The target is a transcriptional regulator of the Rrf2 family, from the Terrabacteria group of bacteria. Its site combines a helical face with neighbouring strands and loops, and the binder is a helical miniprotein of 75 residues.

Target sequence: MRLSRNAHYAIRTVLDLSQRGRGRSAEIAERQGIPPAYMAKVVQGLSRAGILRTYRGTHGGVQLARSPGAVTLRDVVEASEGPFAINLCAAWGDCPCAQPCPVRATLARVQATLERELAGVTVADLAADAAGLSRGQGAR

Starting binder sequence: GRSLRDILRNFGFSDKTVNLFFDFLEMDEYESLEAFIDAALDMVDYLFDNYDEFADASDEELDDVKAAVRRYLAA

Structure prediction before any mutation:
């Protein structure tokens, strides 16, 4: 199991913006090694989720719509992937299992744990350097 | 017949931007013609919002491009 390419690119985009401020999407894509078509997808998904704001004009580009401390990894991943779903029964809505279903129940608990872990990490936390990630020193 | 690439070039899209438009659309499979058209129109919006070559474009120019793209794809 792994995050999609779009989710990885979205995380790198918001991290770049938190460190450098606003910029053109093409410039961020070049710095982060993101193909331009994927960057278009990333920006559209993050904008729809209210994580990015775009501006037209000579000084235009993209920027975070919320402070880096208010944006979690869960927010970014869900903007890129849609709602997190480990169990296909929950994602597709046609589970044939009679209740109670121990597989569905177990996967629901695993998903809830993953969602909590992702929600516990902000973009500001990521922006802190590895040595500065000792607990209580992250950016706010 | 006139291609969608020619239509976009006639509106002043650079070759890079035309290629990007089609690269974006080719990344996905679409469940319907309407979904495909919506994705194409959303990509026009993205280019106008994020690329310097459209920095001085009016809302009317944006609407004209979107109408031409919709007409072509719906034919």
């Amino acid at each position: 199991m792994r995050l999609s390419r779009n989710a990885h690119y979205a995380i790198r985009t918001v991290l770049d913006l938190s460190q450098r401020g606003r910029g053109r999407s093409a410039e961020i894509a070049e710095r982060q090694g993101i193909p331009p078509a994927y960057m278009a997808k990333v920006v559209q998904g993050l904008s729809r989720a209210g994580i990015l704001r775009t501006y037209r004009g000579t000084h235009g580009g993209v920027q975070l719509a919320r402070s880096p401390g208010a944006v979690t990894l869960r927010d970014v991943v869900e903007a890129s992937e849609g709602p997190f779903a480990i169990n296909l029964c929950a994602a597709w809505g046609d589970c044939p299992c009679a209740q109670p279903c121990p597989v569905r129940a177990t996967l629901a608990r695993v998903q809830a744990t993953l969602e909590r872990e992702l929600a516990g990490v902000t973009v500001a936390d990521l922006a802190a350097d590895a040595a500065g990630l000792s607990r209580g020193q992250g950016a706010r | 017949g006139r291609s969608l690439r020619d239509i976009l070039r006639n509106f002043g899209f650079s070759d890079k931007t035309v290629n990007l438009f089609f690269d974006f659309l080719e990344m996905d499979e679409y469940e319907s013609l309407e979904a495909f058209i919506d994705a194409a129109l959303d990509m026009v919006d993205y280019l106008f919002d994020n690329y310097d070559e459209f920095a001085d474009a009016s809302d009317e120019e944006l609407d004209d491009v979107k109408a031409a793209v919709r007409r072509y794809l719906a034919a």

Initially, the binder's second and third helices cover the target's helical stretch from P36 to Q44, while acidic binder residues pair with target R24, K41 and R56. All structures and effects described here are computed predictions, with no laboratory measurement behind them. Each candidate makes substitutions in the best design so far and is compared with it.

The first candidate combines F24H, D28R and D42E. Binder F24 lies against target A40, K41 and Q44, binder D28 forms a salt bridge with target K41, and the backbone of binder D42 is hydrogen-bonded to target Q44. Predicted affinity falls sharply, and no reliable binding mode emerges. A more polar ring and a positive charge facing the lysine are both plausible causes, but their effects cannot be separated.

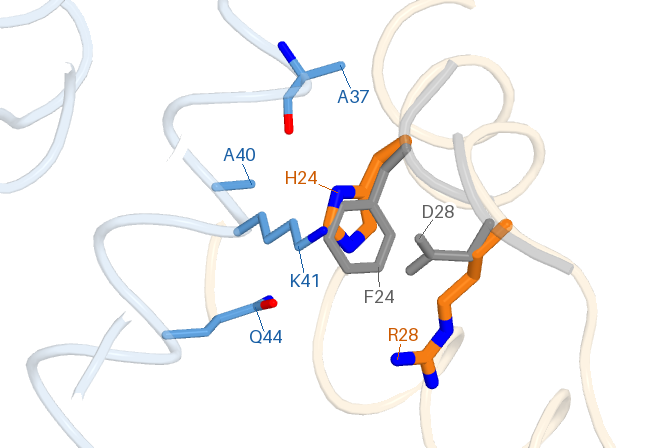
F24H and D28R beside target A37, A40, K41 and Q44, with old side chains in gray, new ones in orange and target residues in blue. Dashes in these pictures mark polar contacts in a single prediction; some don't hold up in repeat predictions, and the text doesn't count them.

Next come D28N, N50F and D59N. The binder's two aspartates form salt bridges with target K41 and R56, respectively, while its N50 grazes target R24, S25, G61 and V62. Predicted binding is weaker. The phenylalanine reaches target V43, T54, G61 and V62, but both salt bridges become hydrogen bonds, so lost charge attraction may outweigh any gain in nonpolar contact.

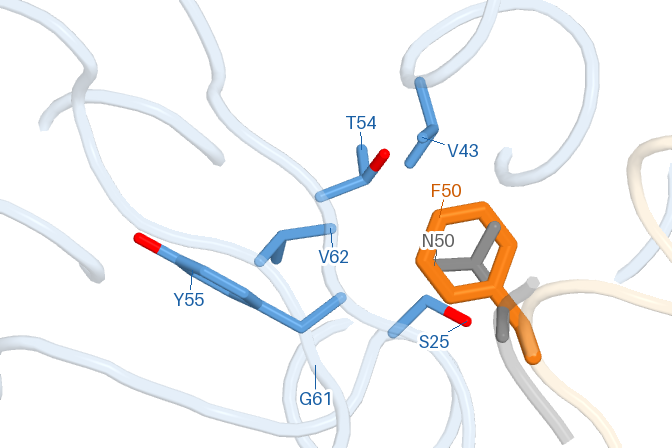
N50F with target S25, V43, T54, Y55, G61 and V62.

Y46N, F48W and D49Q all alter the binder's third helix. Y46 hydrogen-bonds to target S25 and covers target A40 and V43; D49 rests against target R56, which F48 only brushes. This candidate is predicted to bind far more weakly and cannot be placed with confidence. Losing the broad tyrosine ring is a likely contributor, though not an isolated one.

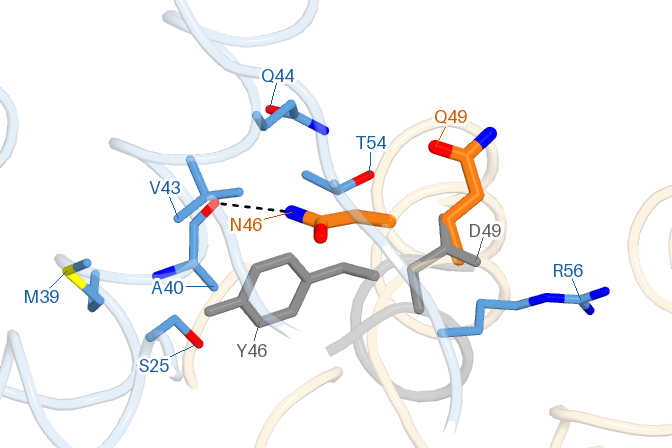
Y46N and D49Q with target S25, M39, A40, V43, Q44, T54 and R56.

A55D changes a binder loop residue that lies at the edge of contact with target G57 and T58. Predicted affinity is essentially unchanged. The aspartate touches target T58 and forms a salt bridge with target R24, but binder D52 loses its own bridge to that arginine. One ion pair apparently just replaces another, and the substitution is not kept.

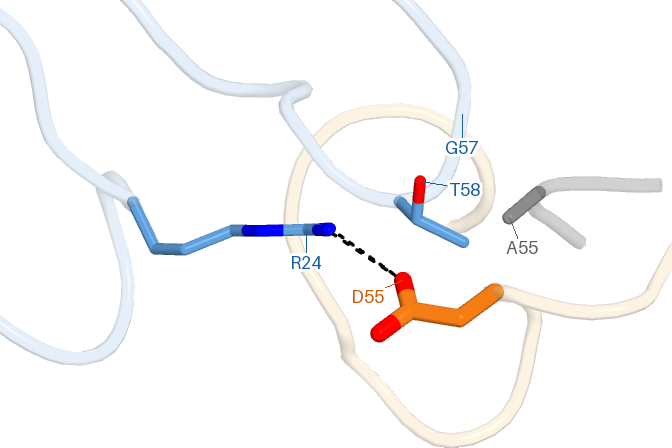
A55D with target R24, G57 and T58.

The following candidate carries L20F, D42G and A55L. Binder L20 sits against target P36 and A37, binder D42 bonds to target Q44 through its backbone, and binder A55 skims target G57 and T58. The predicted effect is strongly negative, leaving no dependable model of the complex. The larger ring might crowd the target, or glycine might destabilize the binder's third helix.

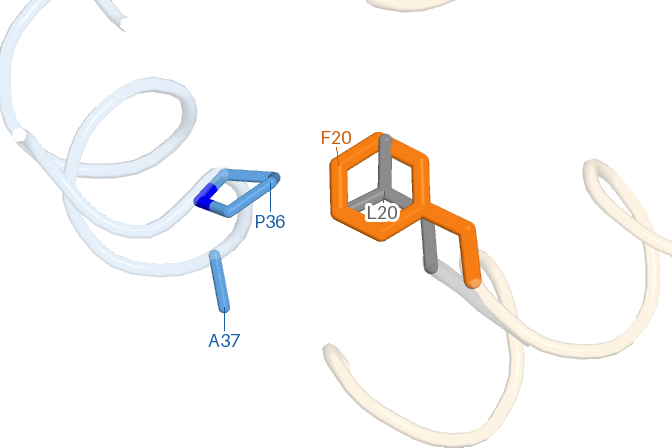
L20F with target P36 and A37.

A57R replaces a binder loop alanine whose backbone hydrogen-bonds to target R56. Predicted binding stays about the same. The arginine makes no persistent contact with the target, which suggests that the original hydrogen bond contributes little. Alanine is retained.

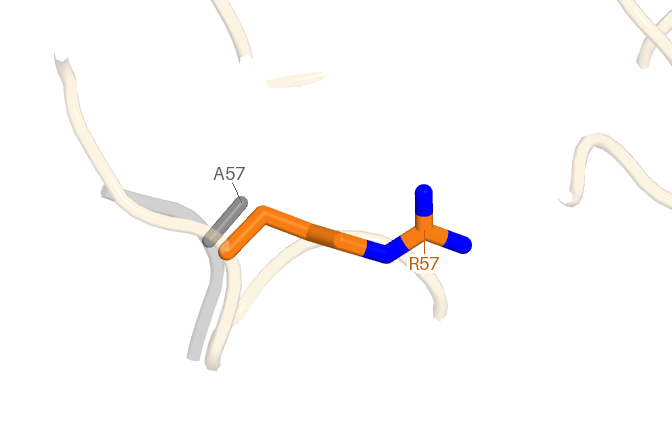
A57R, with the old binder overlaid on the new pose and no target residue near enough to be drawn.

In the binder's fourth helix, D59L removes the aspartate paired with target R56. The predicted effect is neutral, although the leucine makes only glancing contact with the arginine. This salt bridge seems dispensable, as exposed ion pairs often are when water competes for both charges. The starting design remains the best design so far.

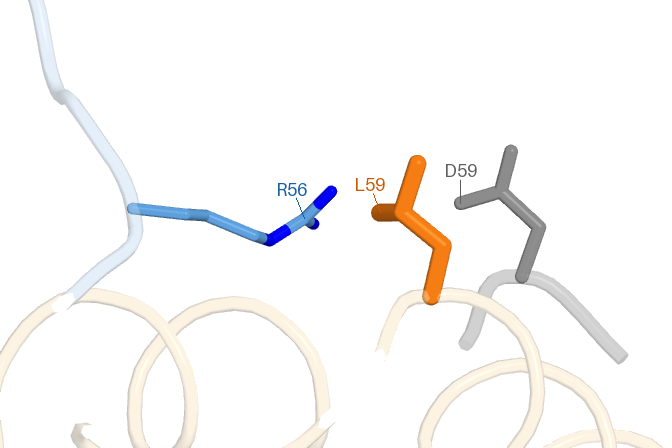
D59L with target R56.

D28N is now joined by F48L and D49E. Binder D28 pairs with target K41, while binder D49 and, marginally, F48 touch target R56. Predicted affinity decreases. L48 has no lasting target contact, whereas E49 stays against target R56, hydrogen-bonds to target T54 and makes a backbone hydrogen bond with target R24. Binder N28 again offers the lysine only a hydrogen bond. Both candidates containing D28N lose predicted affinity, which hints that this charge matters without proving it.

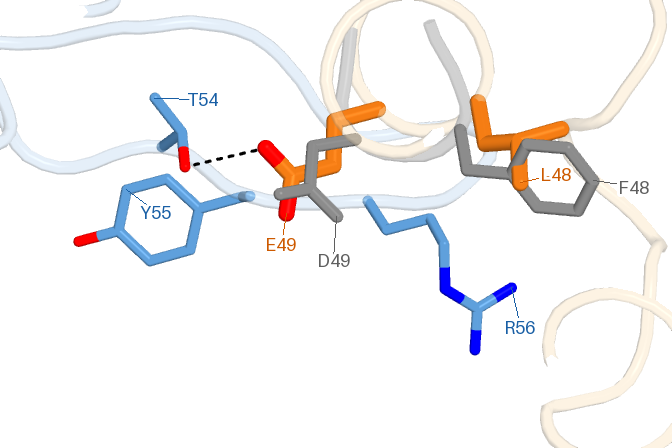
D49E and F48L with target T54, Y55 and R56.

M27L alters a residue of the binder's second helix that lies against target A37, Y38 and K41. The candidate is predicted to bind more tightly and becomes the best design so far. Leucine touches the same residues, so the contacts alone do not explain the gain. Its branched, less flexible side chain may fit this surface at a smaller cost in lost motion.

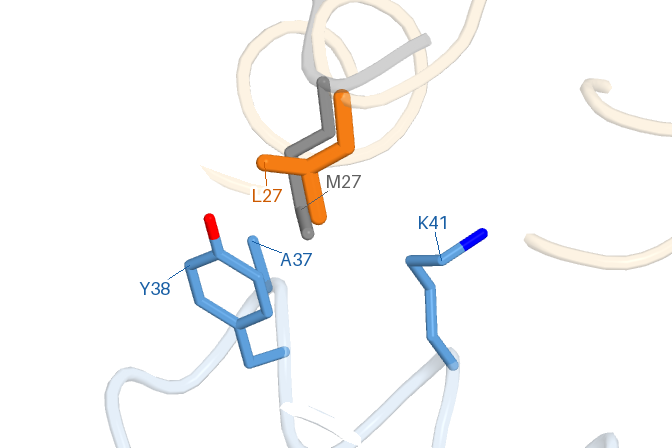
M27L with target A37, Y38 and K41.

With L27 in place, F24N, D42Y and F48I are introduced. Binder F24 spans target A40, K41 and Q44, binder D42 has its backbone bond to target Q44, and binder F48 lies just within reach of target R56. Predicted binding is much weaker, and the binder shifts. Its Y42 now covers target A37, A40, K41 and Q44, while its N24 moves to target P36. Binder L20 and L27 both lose target A37, and L20 also leaves P36. The tyrosine seems to occupy the surface vacated by phenylalanine, at the expense of the original helix packing.

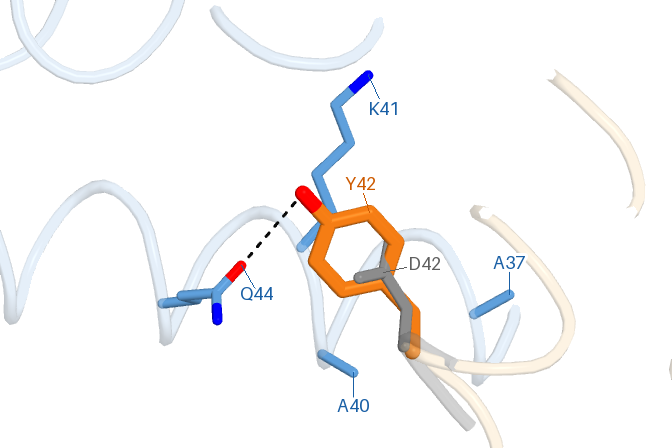
D42Y with target A37, A40, K41 and Q44, the old binder overlaid on the new pose.

Another candidate combines S14T, Y46E and A55D. Binder S14 has no stable target contact, binder Y46 meets target S25, A40 and V43, and binder A55 now touches target G57. Predicted affinity drops steeply. E46 stays beside target A40 and V43 but loses target S25, and contacts gained elsewhere, including a salt bridge from binder D42 to target R48, do not compensate. Since A55D was neutral earlier and T14 makes no steady contact, the carboxylate placed against a nonpolar patch is the likeliest cause.

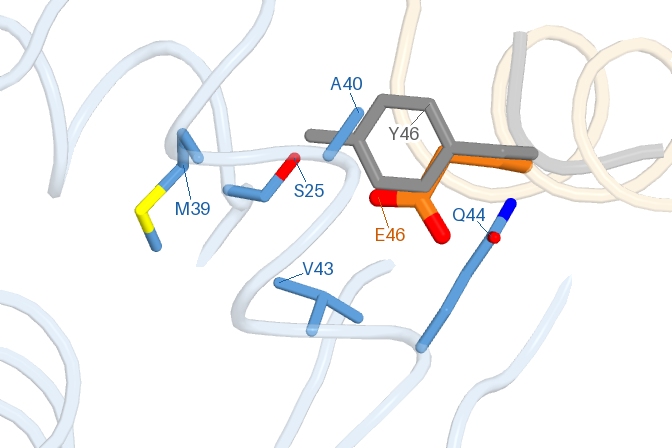
Y46E with target S25, M39, A40, V43 and Q44.

F24M, made alone, replaces the binder's ring over target A40, K41 and Q44. The predicted effect is large and negative. Methionine touches target A37 and A40 but neither K41 nor Q44, and binder M43 also loses target A40. A flexible chain apparently cannot reproduce the broad surface of the ring, even though it is hydrophobic.

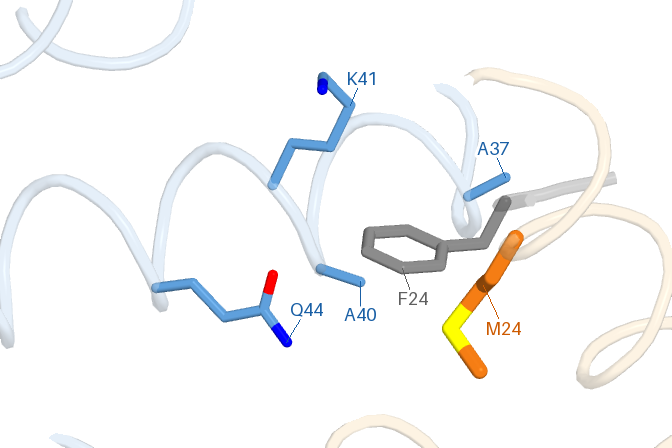
F24M with target A37, A40, K41 and Q44.

N50Q, D52E and A55D lie at the end of the binder's third helix and in the following loop. N50 touches target S25, D52 pairs with target R24, and A55 contacts target G57. Predicted affinity rises, and all three substitutions are carried forward. Q50 hydrogen-bonds to target S25 and to the backbones of target S25 and G61. D55 takes over the salt bridge to target R24, with E52 lying alongside the arginine. Binder D49 leaves target R56 for Y55 and a backbone-to-backbone bond with G61, while binder L62 meets target R56. Glutamine's longer reach is an attractive explanation, but the gain belongs to the combination.

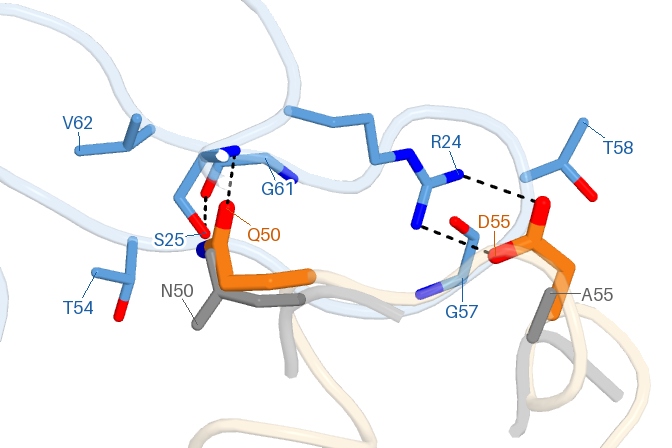
N50Q and A55D with target R24, S25, T54, G57, T58, G61 and V62.

L20F, Y46F and E52P are then applied to this design. Binder L20 covers target P36 and A37, binder Y46 contacts target S25, A40 and V43, and binder E52 adjoins target R24. The candidate is predicted to bind much more weakly. Both phenylalanines keep their predecessors' neighbours, but F46 lacks the hydroxyl that bonded to target S25, and P52 scarcely reaches target R24. The recently gained contacts of binder D49 and L62 also disappear. The missing hydroxyl, extra bulk at position 20 or a proline-constrained loop could each contribute.

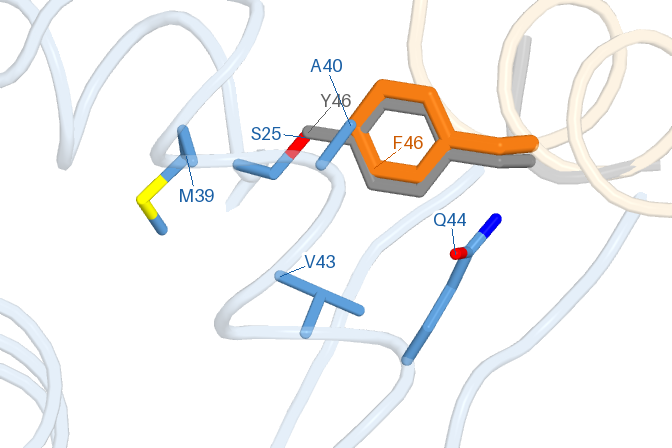
Y46F with target S25, M39, A40, V43 and Q44.

F24L is another single substitution of the binder's phenylalanine over target A40, K41 and Q44. Predicted affinity decreases greatly. Of those partners, leucine retains only A40. As with methionine, contact with target K41 and Q44 is lost, supporting the inference that this position needs the size and flat shape of the ring.

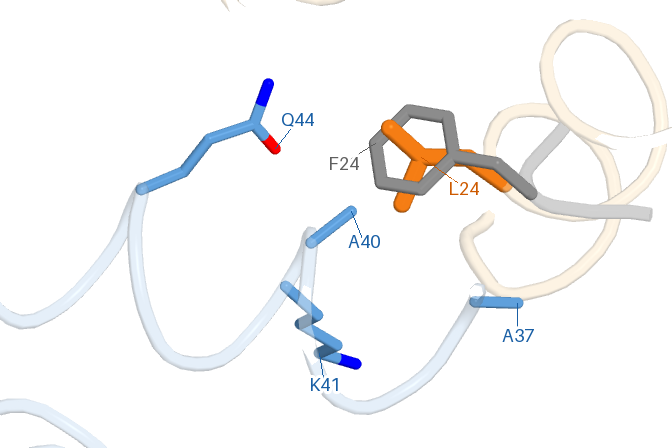
F24L with target A37, A40, K41 and Q44.

D42E, D49N and L62Q are tested together. Binder D42 has its backbone bond to target Q44, binder D49 contacts target Y55 and hydrogen-bonds to target T54 and G61, and binder L62 leans on target R56. Predicted binding is weaker. E42 bonds to target Q44 and pairs with target R48, and Q62 hydrogen-bonds to target R56. However, N49 trades the aspartate's partners for target R56, binder F24 loses target Q44, and binder D55 loses target G57. The new polar contacts probably fail to repay these losses.

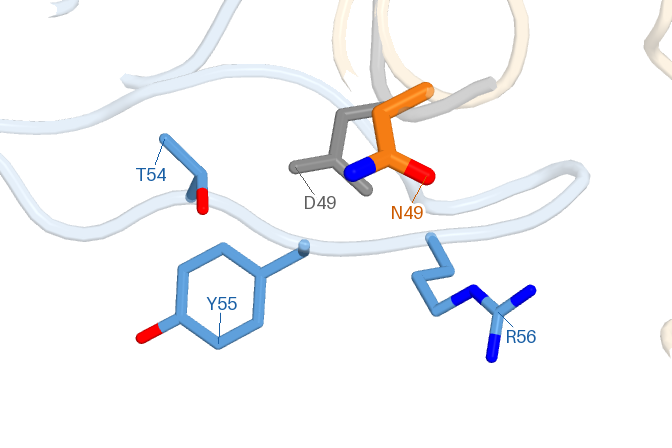
D49N with target T54, Y55 and R56.

The best design overall therefore carries M27L, N50Q, D52E and A55D. Its interface is modelled with confidence, and it is predicted to bind far more tightly than the starting design.

Final binder sequence: GRSLRDILRNFGFSDKTVNLFFDFLELDEYESLEAFIDAALDMVDYLFDQYEEFDDASDEELDDVKAAVRRYLAA

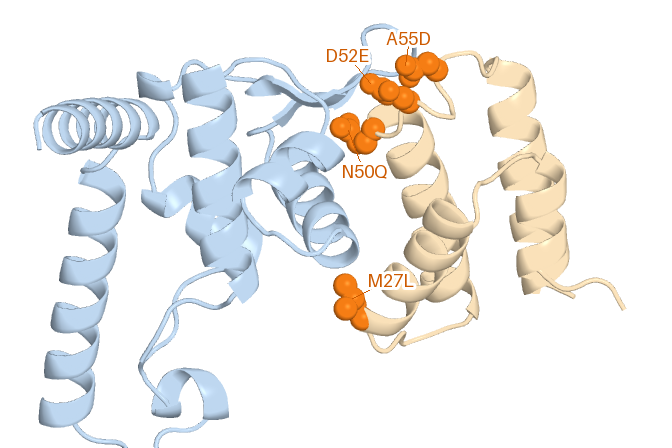
The final complex, with the target in pale blue, the binder in pale orange and the side chains that differ from the start as orange spheres.

Against this target, the predictions favor a nonpolar core over the helical face. The clearest requirement is phenylalanine at binder position 24, spanning target A40, K41 and Q44; methionine and leucine are poor replacements. Leucine is preferred to methionine at binder position 27, beside target A37 and Y38. On evidence from combined substitutions only, the predictions also favor leucine at binder position 20, against target P36 and A37, and tyrosine at binder position 46, whose ring covers target A40 and V43 while its hydroxyl reaches S25.

Around this core, the favored binder side chains are polar, although their individual contributions remain unresolved: D28 facing target K41, D49 at target T54, Y55 and G61, Q50 bridging target S25 and G61, and E52 and D55 beside target R24. Binder positions 57 and 59, near target R56, tolerate the single substitutions tried. The changes to avoid are replacing the rings at binder positions 24 and 46 and, more tentatively, removing the charge at 28, altering D42, enlarging L20 or placing proline at 52. Additional salt bridges offer no assurance of higher predicted affinity when they displace existing contacts.